Student: The target is a bacterial helix-turn-helix transcriptional regulator.

Target sequence: MQQGHAELQARVVLAQNMRLLRAERSLSQEALADLAGLHRTYIGAIERGERNLSIDNVERIAIALGVHITRLFQETQTPEQKP

Starting nanobody sequence: QVQLVESGGGSVQAGGSLRLSCAASGNTSGIQSVGWFRQAPGKEREGVAALIIKSGRTYYADSVKGRFTVSLDNAKNTVYLQMNSLKPEDTALYYCAAFEYDSGYYGYYGNGKIYWGQGTQVTVSA

Computed backbone of the complex, before any changes:
């Protein structure tokens, strides 16, 4: 699929949250791929909005990051701590 | 199919140590990584530590770095989590999970599975 079309919103939100969660854990894209049992190019492509992937693989990523799957689709939040 | 059984949980005072075991049985040839996770009451499950089988590389949550160590005994098909300098906030149900490599075409047809153990409770008293 050629670039230049509007990205699906879910892909954008997923990519943003993956980058944030990886940064918080000091994980490279390769490290996340290793943890999730996925190919390292998948992680890169997902974070660039270039990949359609199965819901199962979204869940693998959530588990590898140690979060509930809904965290991957939460829109931008201000940094604040919840009790 | 892979079956995982955790053991080694228990109660300990702050500053103490425990070693958790995650014993694997069945066909483990496709397992790429094993992770330790924990869930405290009223909190989301979080990743604690992980080990990549082929490379031996390990990864740790910031909250446990320097205190916890994950290791593999290939002969016993067992992954360990050595937990030192335990704190009350480490109290949780601890799970291991084994990640089968997913070689599915671009994520569309992946059939790799995640296998979970039953969990073992760790309770750290102040």
């Amino acid at each position: 699929m050629q670039q230049g079309h509007a990205e699906l919103q879910a892909r954008v939100v997923l990519a943003q949250n993956m980058r944030l969660l990886r940064a918080e854990r000091s994980l490279s894209q390769e490290a996340l791929a290793d943890l999730a049992g996925l190919h390292r190019t998948y992680i890169g492509a997902i974070e660039r909005g270039e990949r359609n992937l199965s819901i199962d693989n979204v869940e693998r990523i959530a588990i590898a990051l140690g979060v509930h799957i809904t965290r991957l689709f939460q829109e931008t939040q201000t940094p604040e701590q919840k009790p | 199919q892979v079956q995982l059984v955790e053991s080694g949980g228990g109660s300990v005072q702050a500053g103490g140590s425990l070693r958790l075991s995650c014993a694997a049985s069945g066909n483990t040839s496709g397992i790429q990584s094993v992770g330790w996770f924990r869930q405290a009451p009223g909190k989301e499950r979080e990743g604690v530590a992980a080990l990549i089988i082929k490379s031996g590389r390990t990864y740790y949550a910031d909250s446990v770095k320097g205190r916890f160590t994950v290791s593999l005994d290939n002969a016993k098909n067992t992954v360990y989590l050595q937990m030192n300098s335990l704190k009350p906030e480490d109290t949780a149900l601890y799970y291991c999970a084994a990640f089968e490599y997913d070689s599915g075409y671009y994520g569309y047809y992946g059939n790799g599975k995640i296998y979970w153990g039953q969990g073992t409770q760790v309770t750290v008293s102040a």

Tutor: All the structures and effects on binding discussed here are computed predictions, not laboratory measurements.

Student: With each chain numbered sequentially, the first design makes the binder edits D102T and Y105W. Is it a stronger or weaker binder than the start?

Tutor: A much weaker one, as predicted. Both positions lie in CDR3, the third binding loop. D102 makes a backbone-to-backbone hydrogen bond with target G37, and Y105 grazes target Y42. The edited binder cannot be placed reliably on the target, and neither edit can be blamed alone.

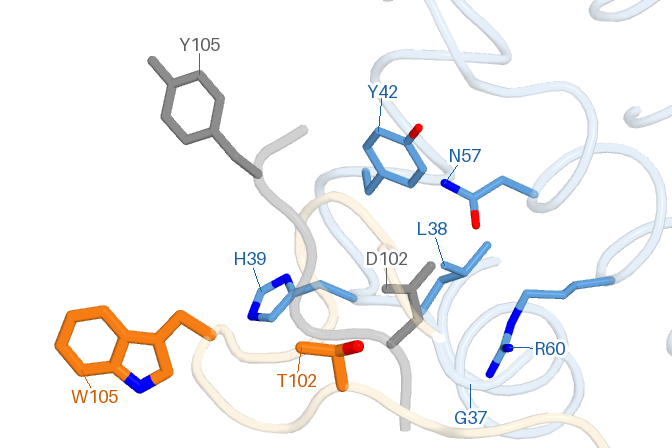
D102T and Y105W near target G37, H39 and Y42, with old side chains gray, new ones orange and target residues blue. Only one of the repeated predictions is pictured each time, with dashes for its possible hydrogen bonds; the description keeps to bonds found in a majority of the models.

Student: Do G104F and Y106F, also in CDR3, do anything to binding at all?

Tutor: Yes, they are predicted to weaken it greatly. Beforehand, G104 brushes target Y42 and Y106 rests against target R51; afterwards, no dependable binding position emerges. A ring replacing glycine may crowd the loop, though the missing tyrosine hydroxyl could also matter.

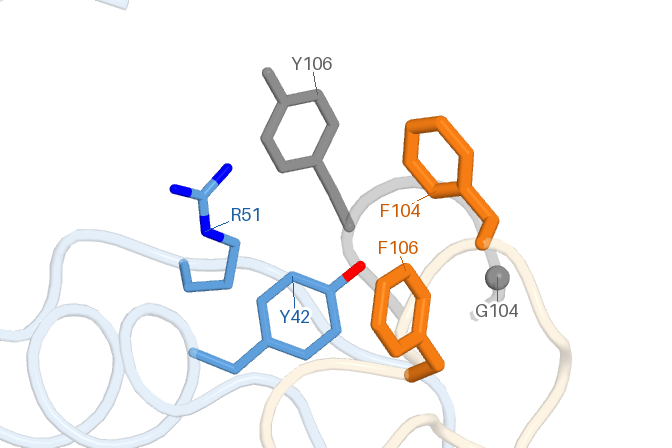
G104F and Y106F, overlaid on the earlier pose, with target Y42 and R51.

Student: Is I114Y harmful or helpful?

Tutor: Very harmful, going by the prediction. I114, late in CDR3, lies against target R60, whose long side chain offers a nonpolar stretch below its charged tip. Tyrosine may fit that surface poorly, but its own contacts are uncertain.

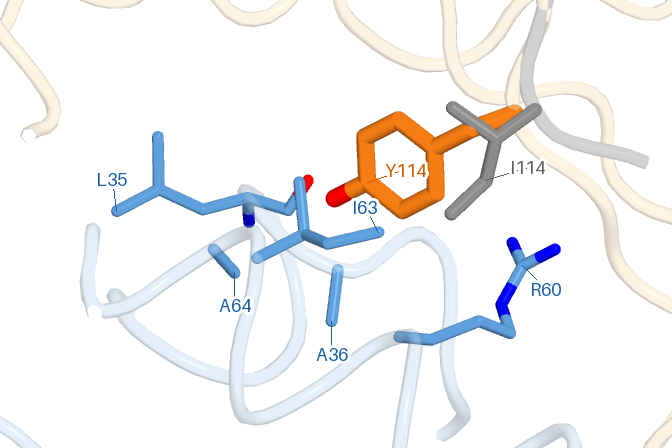
I114Y, superimposed on the earlier pose, with target A36, R60 and I63.

Student: Which way does R57Y shift affinity for the target?

Tutor: Downward; predicted affinity drops sharply. R57 in CDR2 forms a salt bridge with target D34. Tyrosine has no positive charge to pair with that acid, which may be why the design finds no convincing placement.

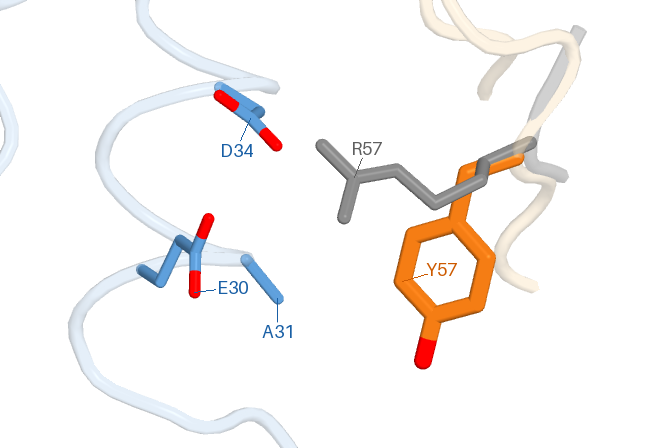
R57Y, set on the earlier pose, with target E30, A31 and D34.

Student: Does G107F make a stronger or weaker binder than the best design so far?

Tutor: A far weaker one, as modelled. G107 in CDR3 only skims target Y42, and with phenylalanine the complex becomes uncertain. Glycine permits backbone turns that other residues resist, so the loop may need its flexibility or small size.

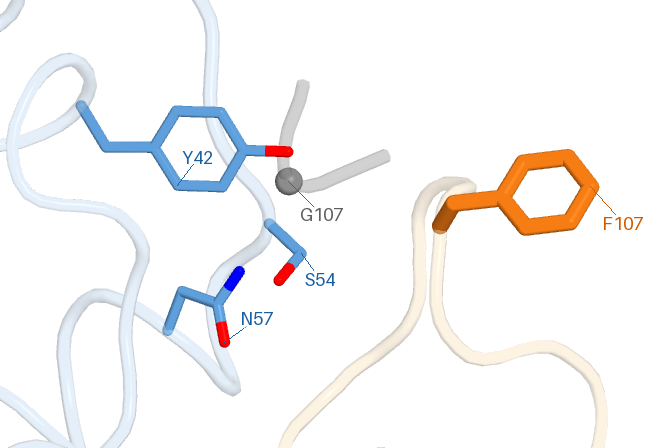
G107F, overlaid on the earlier pose, with target Y42, S54 and N57.

Student: Does pairing F99E with Y105G affect binding?

Tutor: Yes, computed binding weakens severely, and no reliable arrangement remains. F99 in CDR3 sits against target A36 and I63, while Y105 has just its faint contact with target Y42. Burying a charged glutamate on that nonpolar patch is probably costly, but the new glycine may also loosen the loop.

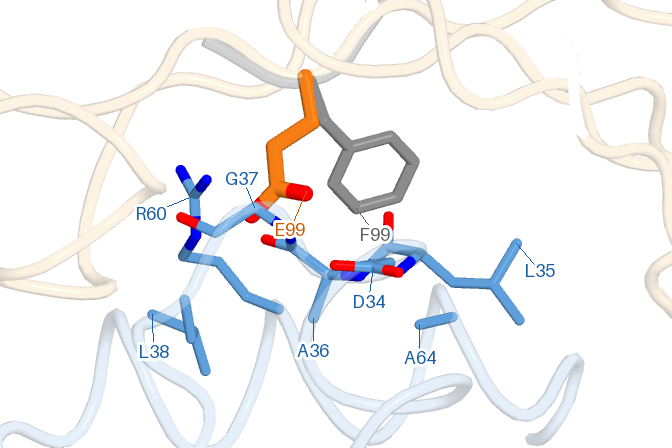
F99E, placed on the earlier pose, with target L35, A36 and R60.

Student: Is R57Y together with G107A helpful or harmful?

Tutor: Very harmful, the prediction suggests. The binder gives up the charge that pairs with target D34 and gains a methyl group near target Y42, and its placement becomes unclear. R57Y fares very badly alone too, so this says little about alanine at binder position 107.

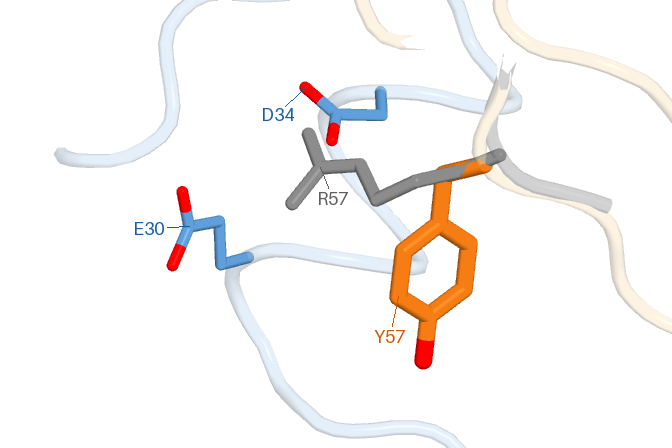
R57Y, overlaid on the earlier pose, with target E30 and D34.

Student: In which direction do Y59G and Y108R move affinity?

Tutor: Downward; affinity is expected to fall. Y59 in CDR2 covers target L27, A31 and L35, whereas Y108 in CDR3 has no consistent target contact. Stripping the ring from that hydrophobic patch is a plausible cause, but the edits come together and the new geometry is unreliable.

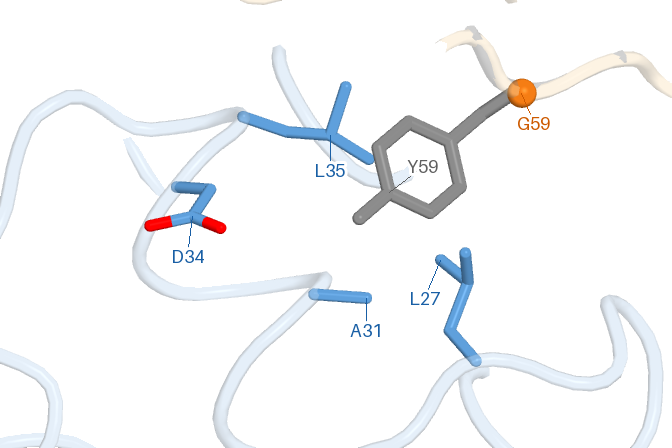
Y59G, superimposed on the earlier pose, with target L27, A31 and L35.

Student: Which better describes G104V, a stronger binder or a weaker one?

Tutor: A weaker one, by prediction. Glycine's light touch on target Y42 gives way to an uncertain complex. Both designs that enlarge binder position 104 lose ground, suggesting that the loop has little room there or needs glycine's backbone freedom.

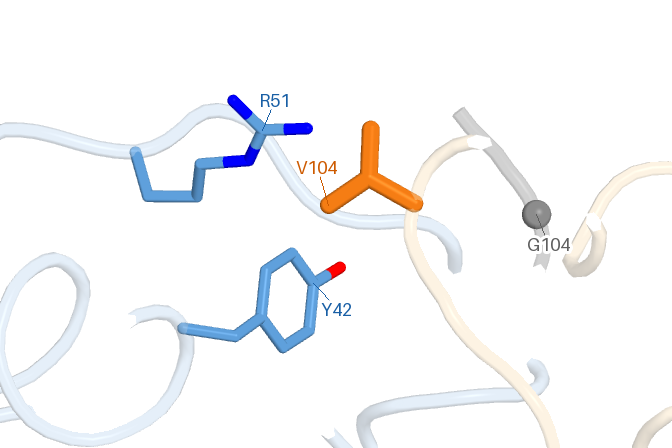
G104V with target Y42 and R51.

Student: Does Y106L change binding at all?

Tutor: Yes, it weakens modelled binding. The tyrosine lies against target R51, and aromatic rings pair well with arginine's flat, charged end. Leucine lacks that ring, though with no trustworthy placement this explanation is tentative.

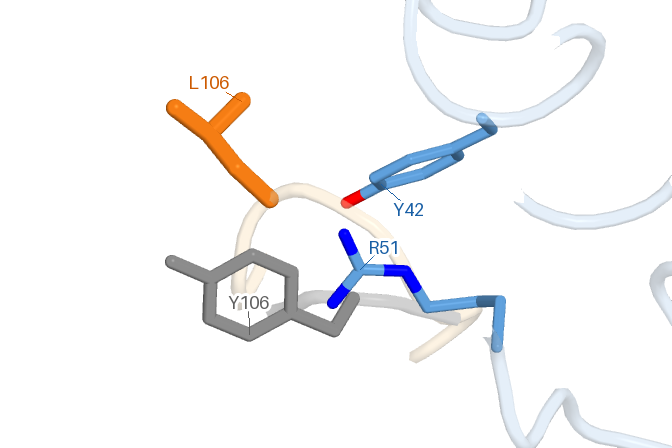
Y106L, set on the earlier pose, with target Y42 and R51.

Student: And is Y106W harmful or helpful?

Tutor: Harmful, apparently: predicted binding falls. Tryptophan is aromatic too, yet it yields no dependable arrangement against target R51. A ring alone seems insufficient, so size or loop shape may matter. The start is still the best design so far.

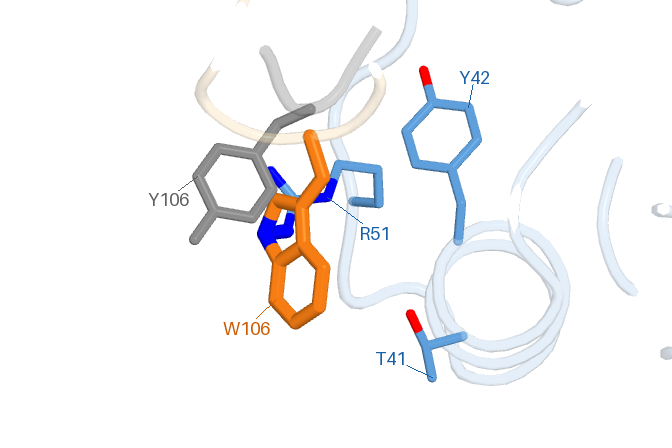
Y106W with target T41, Y42 and R51.

Student: Which way does F99L shift affinity?

Tutor: Upward; predicted affinity rises, making this the best design so far. Leucine keeps the contacts with target A36 and I63 and adds target R60, while binder I114 now reaches target I63. A smaller side chain that is still hydrophobic may let CDR3 settle more snugly against the target's helices.

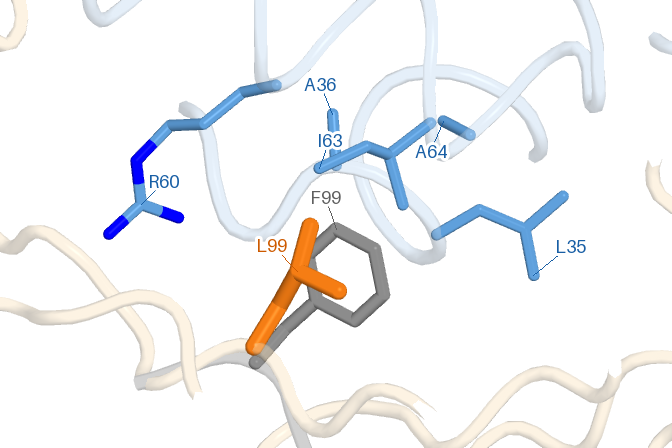
F99L with target A36, R60 and I63.

Student: With F99L carried forward, does Y105Q give a stronger or weaker binder?

Tutor: A stronger one, as computed, so it is kept too. In the F99L design, Y105 leans on target T41. Glutamine instead meets target L38, H39 and Y42 and hydrogen-bonds to the backbone of H39. Its slim, polar side chain seems to suit that loop enough to outweigh two losses: binder G112's backbone hydrogen bond to target R60, and binder I114's contact with target E59.

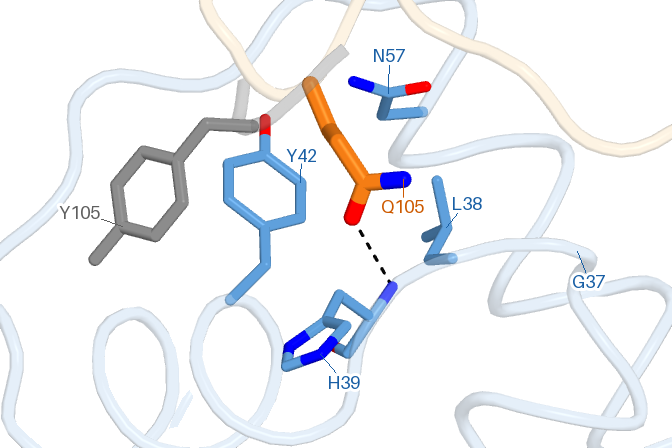
Y105Q, with the old binder overlaid on the new pose, near target L38, H39 and Y42.

Student: Does adding I114L do anything to binding?

Tutor: Yes, it weakens predicted binding drastically. I114 nestles against target R60 and I63, and with leucine the binder has no convincing position. The two side chains are the same size but branch differently, so together with I114Y this suggests that isoleucine's particular shape matters.

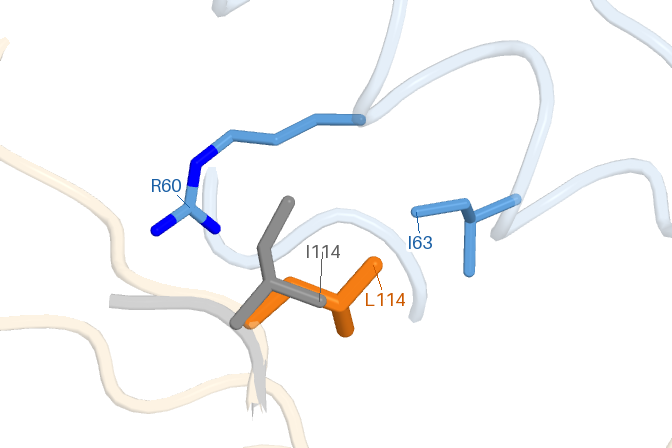
I114L, placed on the earlier pose, with target R60 and I63.

Student: Is L99W helpful or harmful?

Tutor: Very harmful, according to the prediction. In the best design so far, L99 contacts target A36 and I63; tryptophan leaves the complex poorly defined. Since leucine also outperforms phenylalanine, the space there probably disfavors large rings.

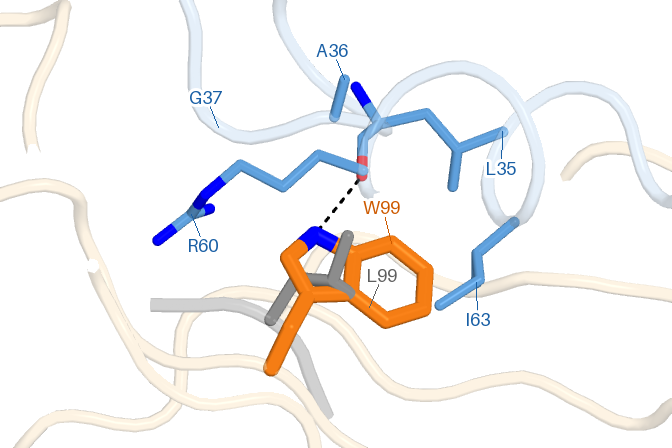
L99W with target A36, R60 and I63.

Student: Where does G112H send affinity?

Tutor: Downward; it is expected to drop steeply. G112 in CDR3 just brushes target R60, and histidine finds no lasting partner. Elsewhere, binder F37 gains contact with target G66, and binder L99 with target R60, so the contacts don't explain the loss.

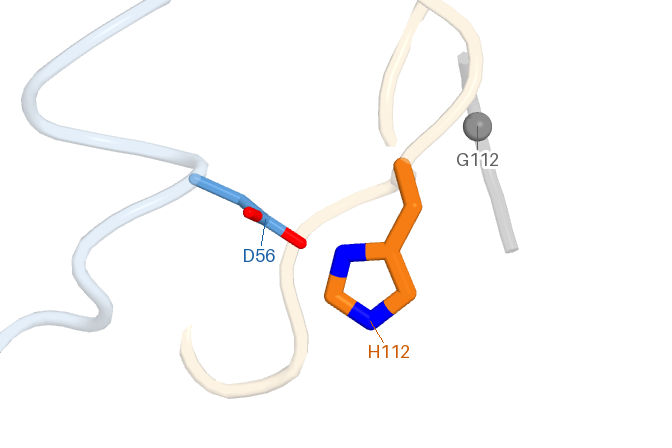
G112H, with the old binder superimposed on the new pose, near target D56.

Student: Do I52V and Y106D make a stronger or weaker binder than the best design so far?

Tutor: A stronger one, as predicted, and both are carried forward. In CDR2, valine touches target D34 and L35 just as isoleucine does. Binder Y106 by now only grazes target H39, and aspartate makes no stable contact. Meanwhile, binder L99 regains target R60 and binder I114 regains target E59. The interface may settle a little differently, but neither edit can take the credit alone.

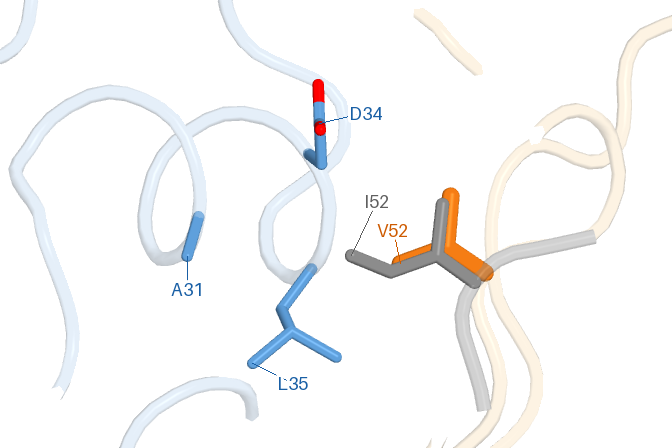
I52V with target A31, D34 and L35.

Student: Does L99I have any effect on binding?

Tutor: Not really; it is predicted to be about neutral, so leucine stays. L99 contacts target A36, R60 and I63, whereas isoleucine keeps only A36, and binder I114 loses target E59. These thinner contacts don't account for the even result, though the two side chains share size and hydrophobicity.

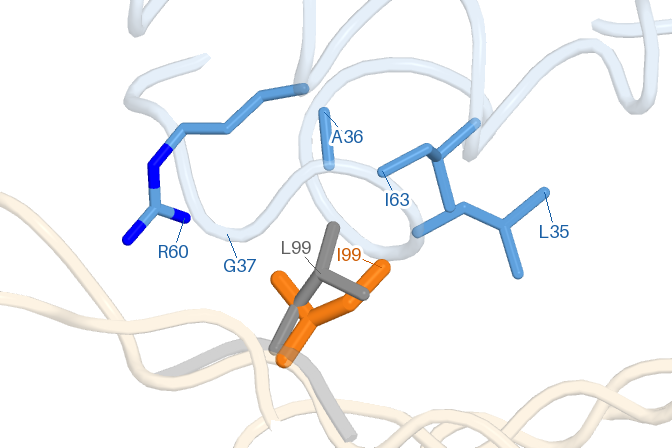
L99I with target A36, R60 and I63.

Student: Which design is best overall?

Tutor: The one carrying I52V, F99L, Y105Q and Y106D. It is predicted to bind far better than the start, with moderate confidence in its modelled interface.

Final sequence: QVQLVESGGGSVQAGGSLRLSCAASGNTSGIQSVGWFRQAPGKEREGVAALVIKSGRTYYADSVKGRFTVSLDNAKNTVYLQMNSLKPEDTALYYCAALEYDSGQDGYYGNGKIYWGQGTQVTVSA

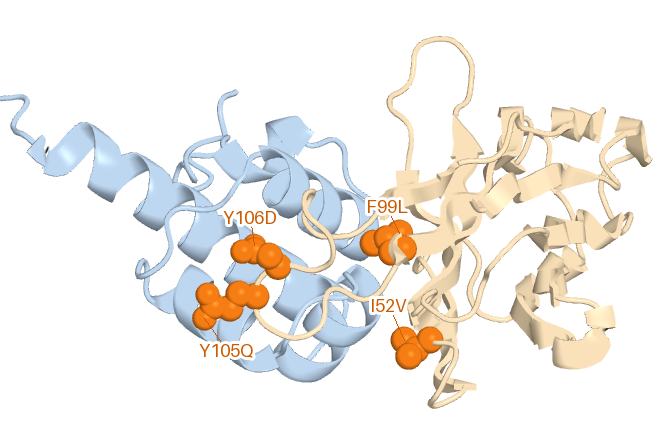
The whole final complex, with the target pale blue, the binder pale orange and side chains that differ from the start as orange spheres.

Student: So what does this target want from a binder?

Tutor: The predictions favor closely fitted aliphatic side chains against target A36, R60 and I63. That means leucine, or about equally isoleucine, at binder position 99, and isoleucine at 114. The binder's framework residues F37 and W116 also cover target I63. On the target helix bearing L35, the favored design places binder Y59 and V52, while binder S33 hydrogen-bonds to the L35 backbone. The backbones of binder E100 and D102 bond to target R60 and G37, respectively.

They also favor glutamine over tyrosine at binder position 105, and arginine over tyrosine at 57, although neither the hydrogen bond to target H39 nor the salt bridge to target D34 appears among the final design's contacts. Binder position 106 seems to depend on context: leucine and tryptophan hurt the starting design, yet aspartate is accepted later alongside I52V.

The predictions argue against tryptophan at binder position 99, leucine or tyrosine at 114, and bulky replacements for the CDR3 glycines at 104, 107 and 112, however lightly those touch the target. Less certainly, because each comes with another edit, they disfavor a negative charge at 99 and removing the ring at 59.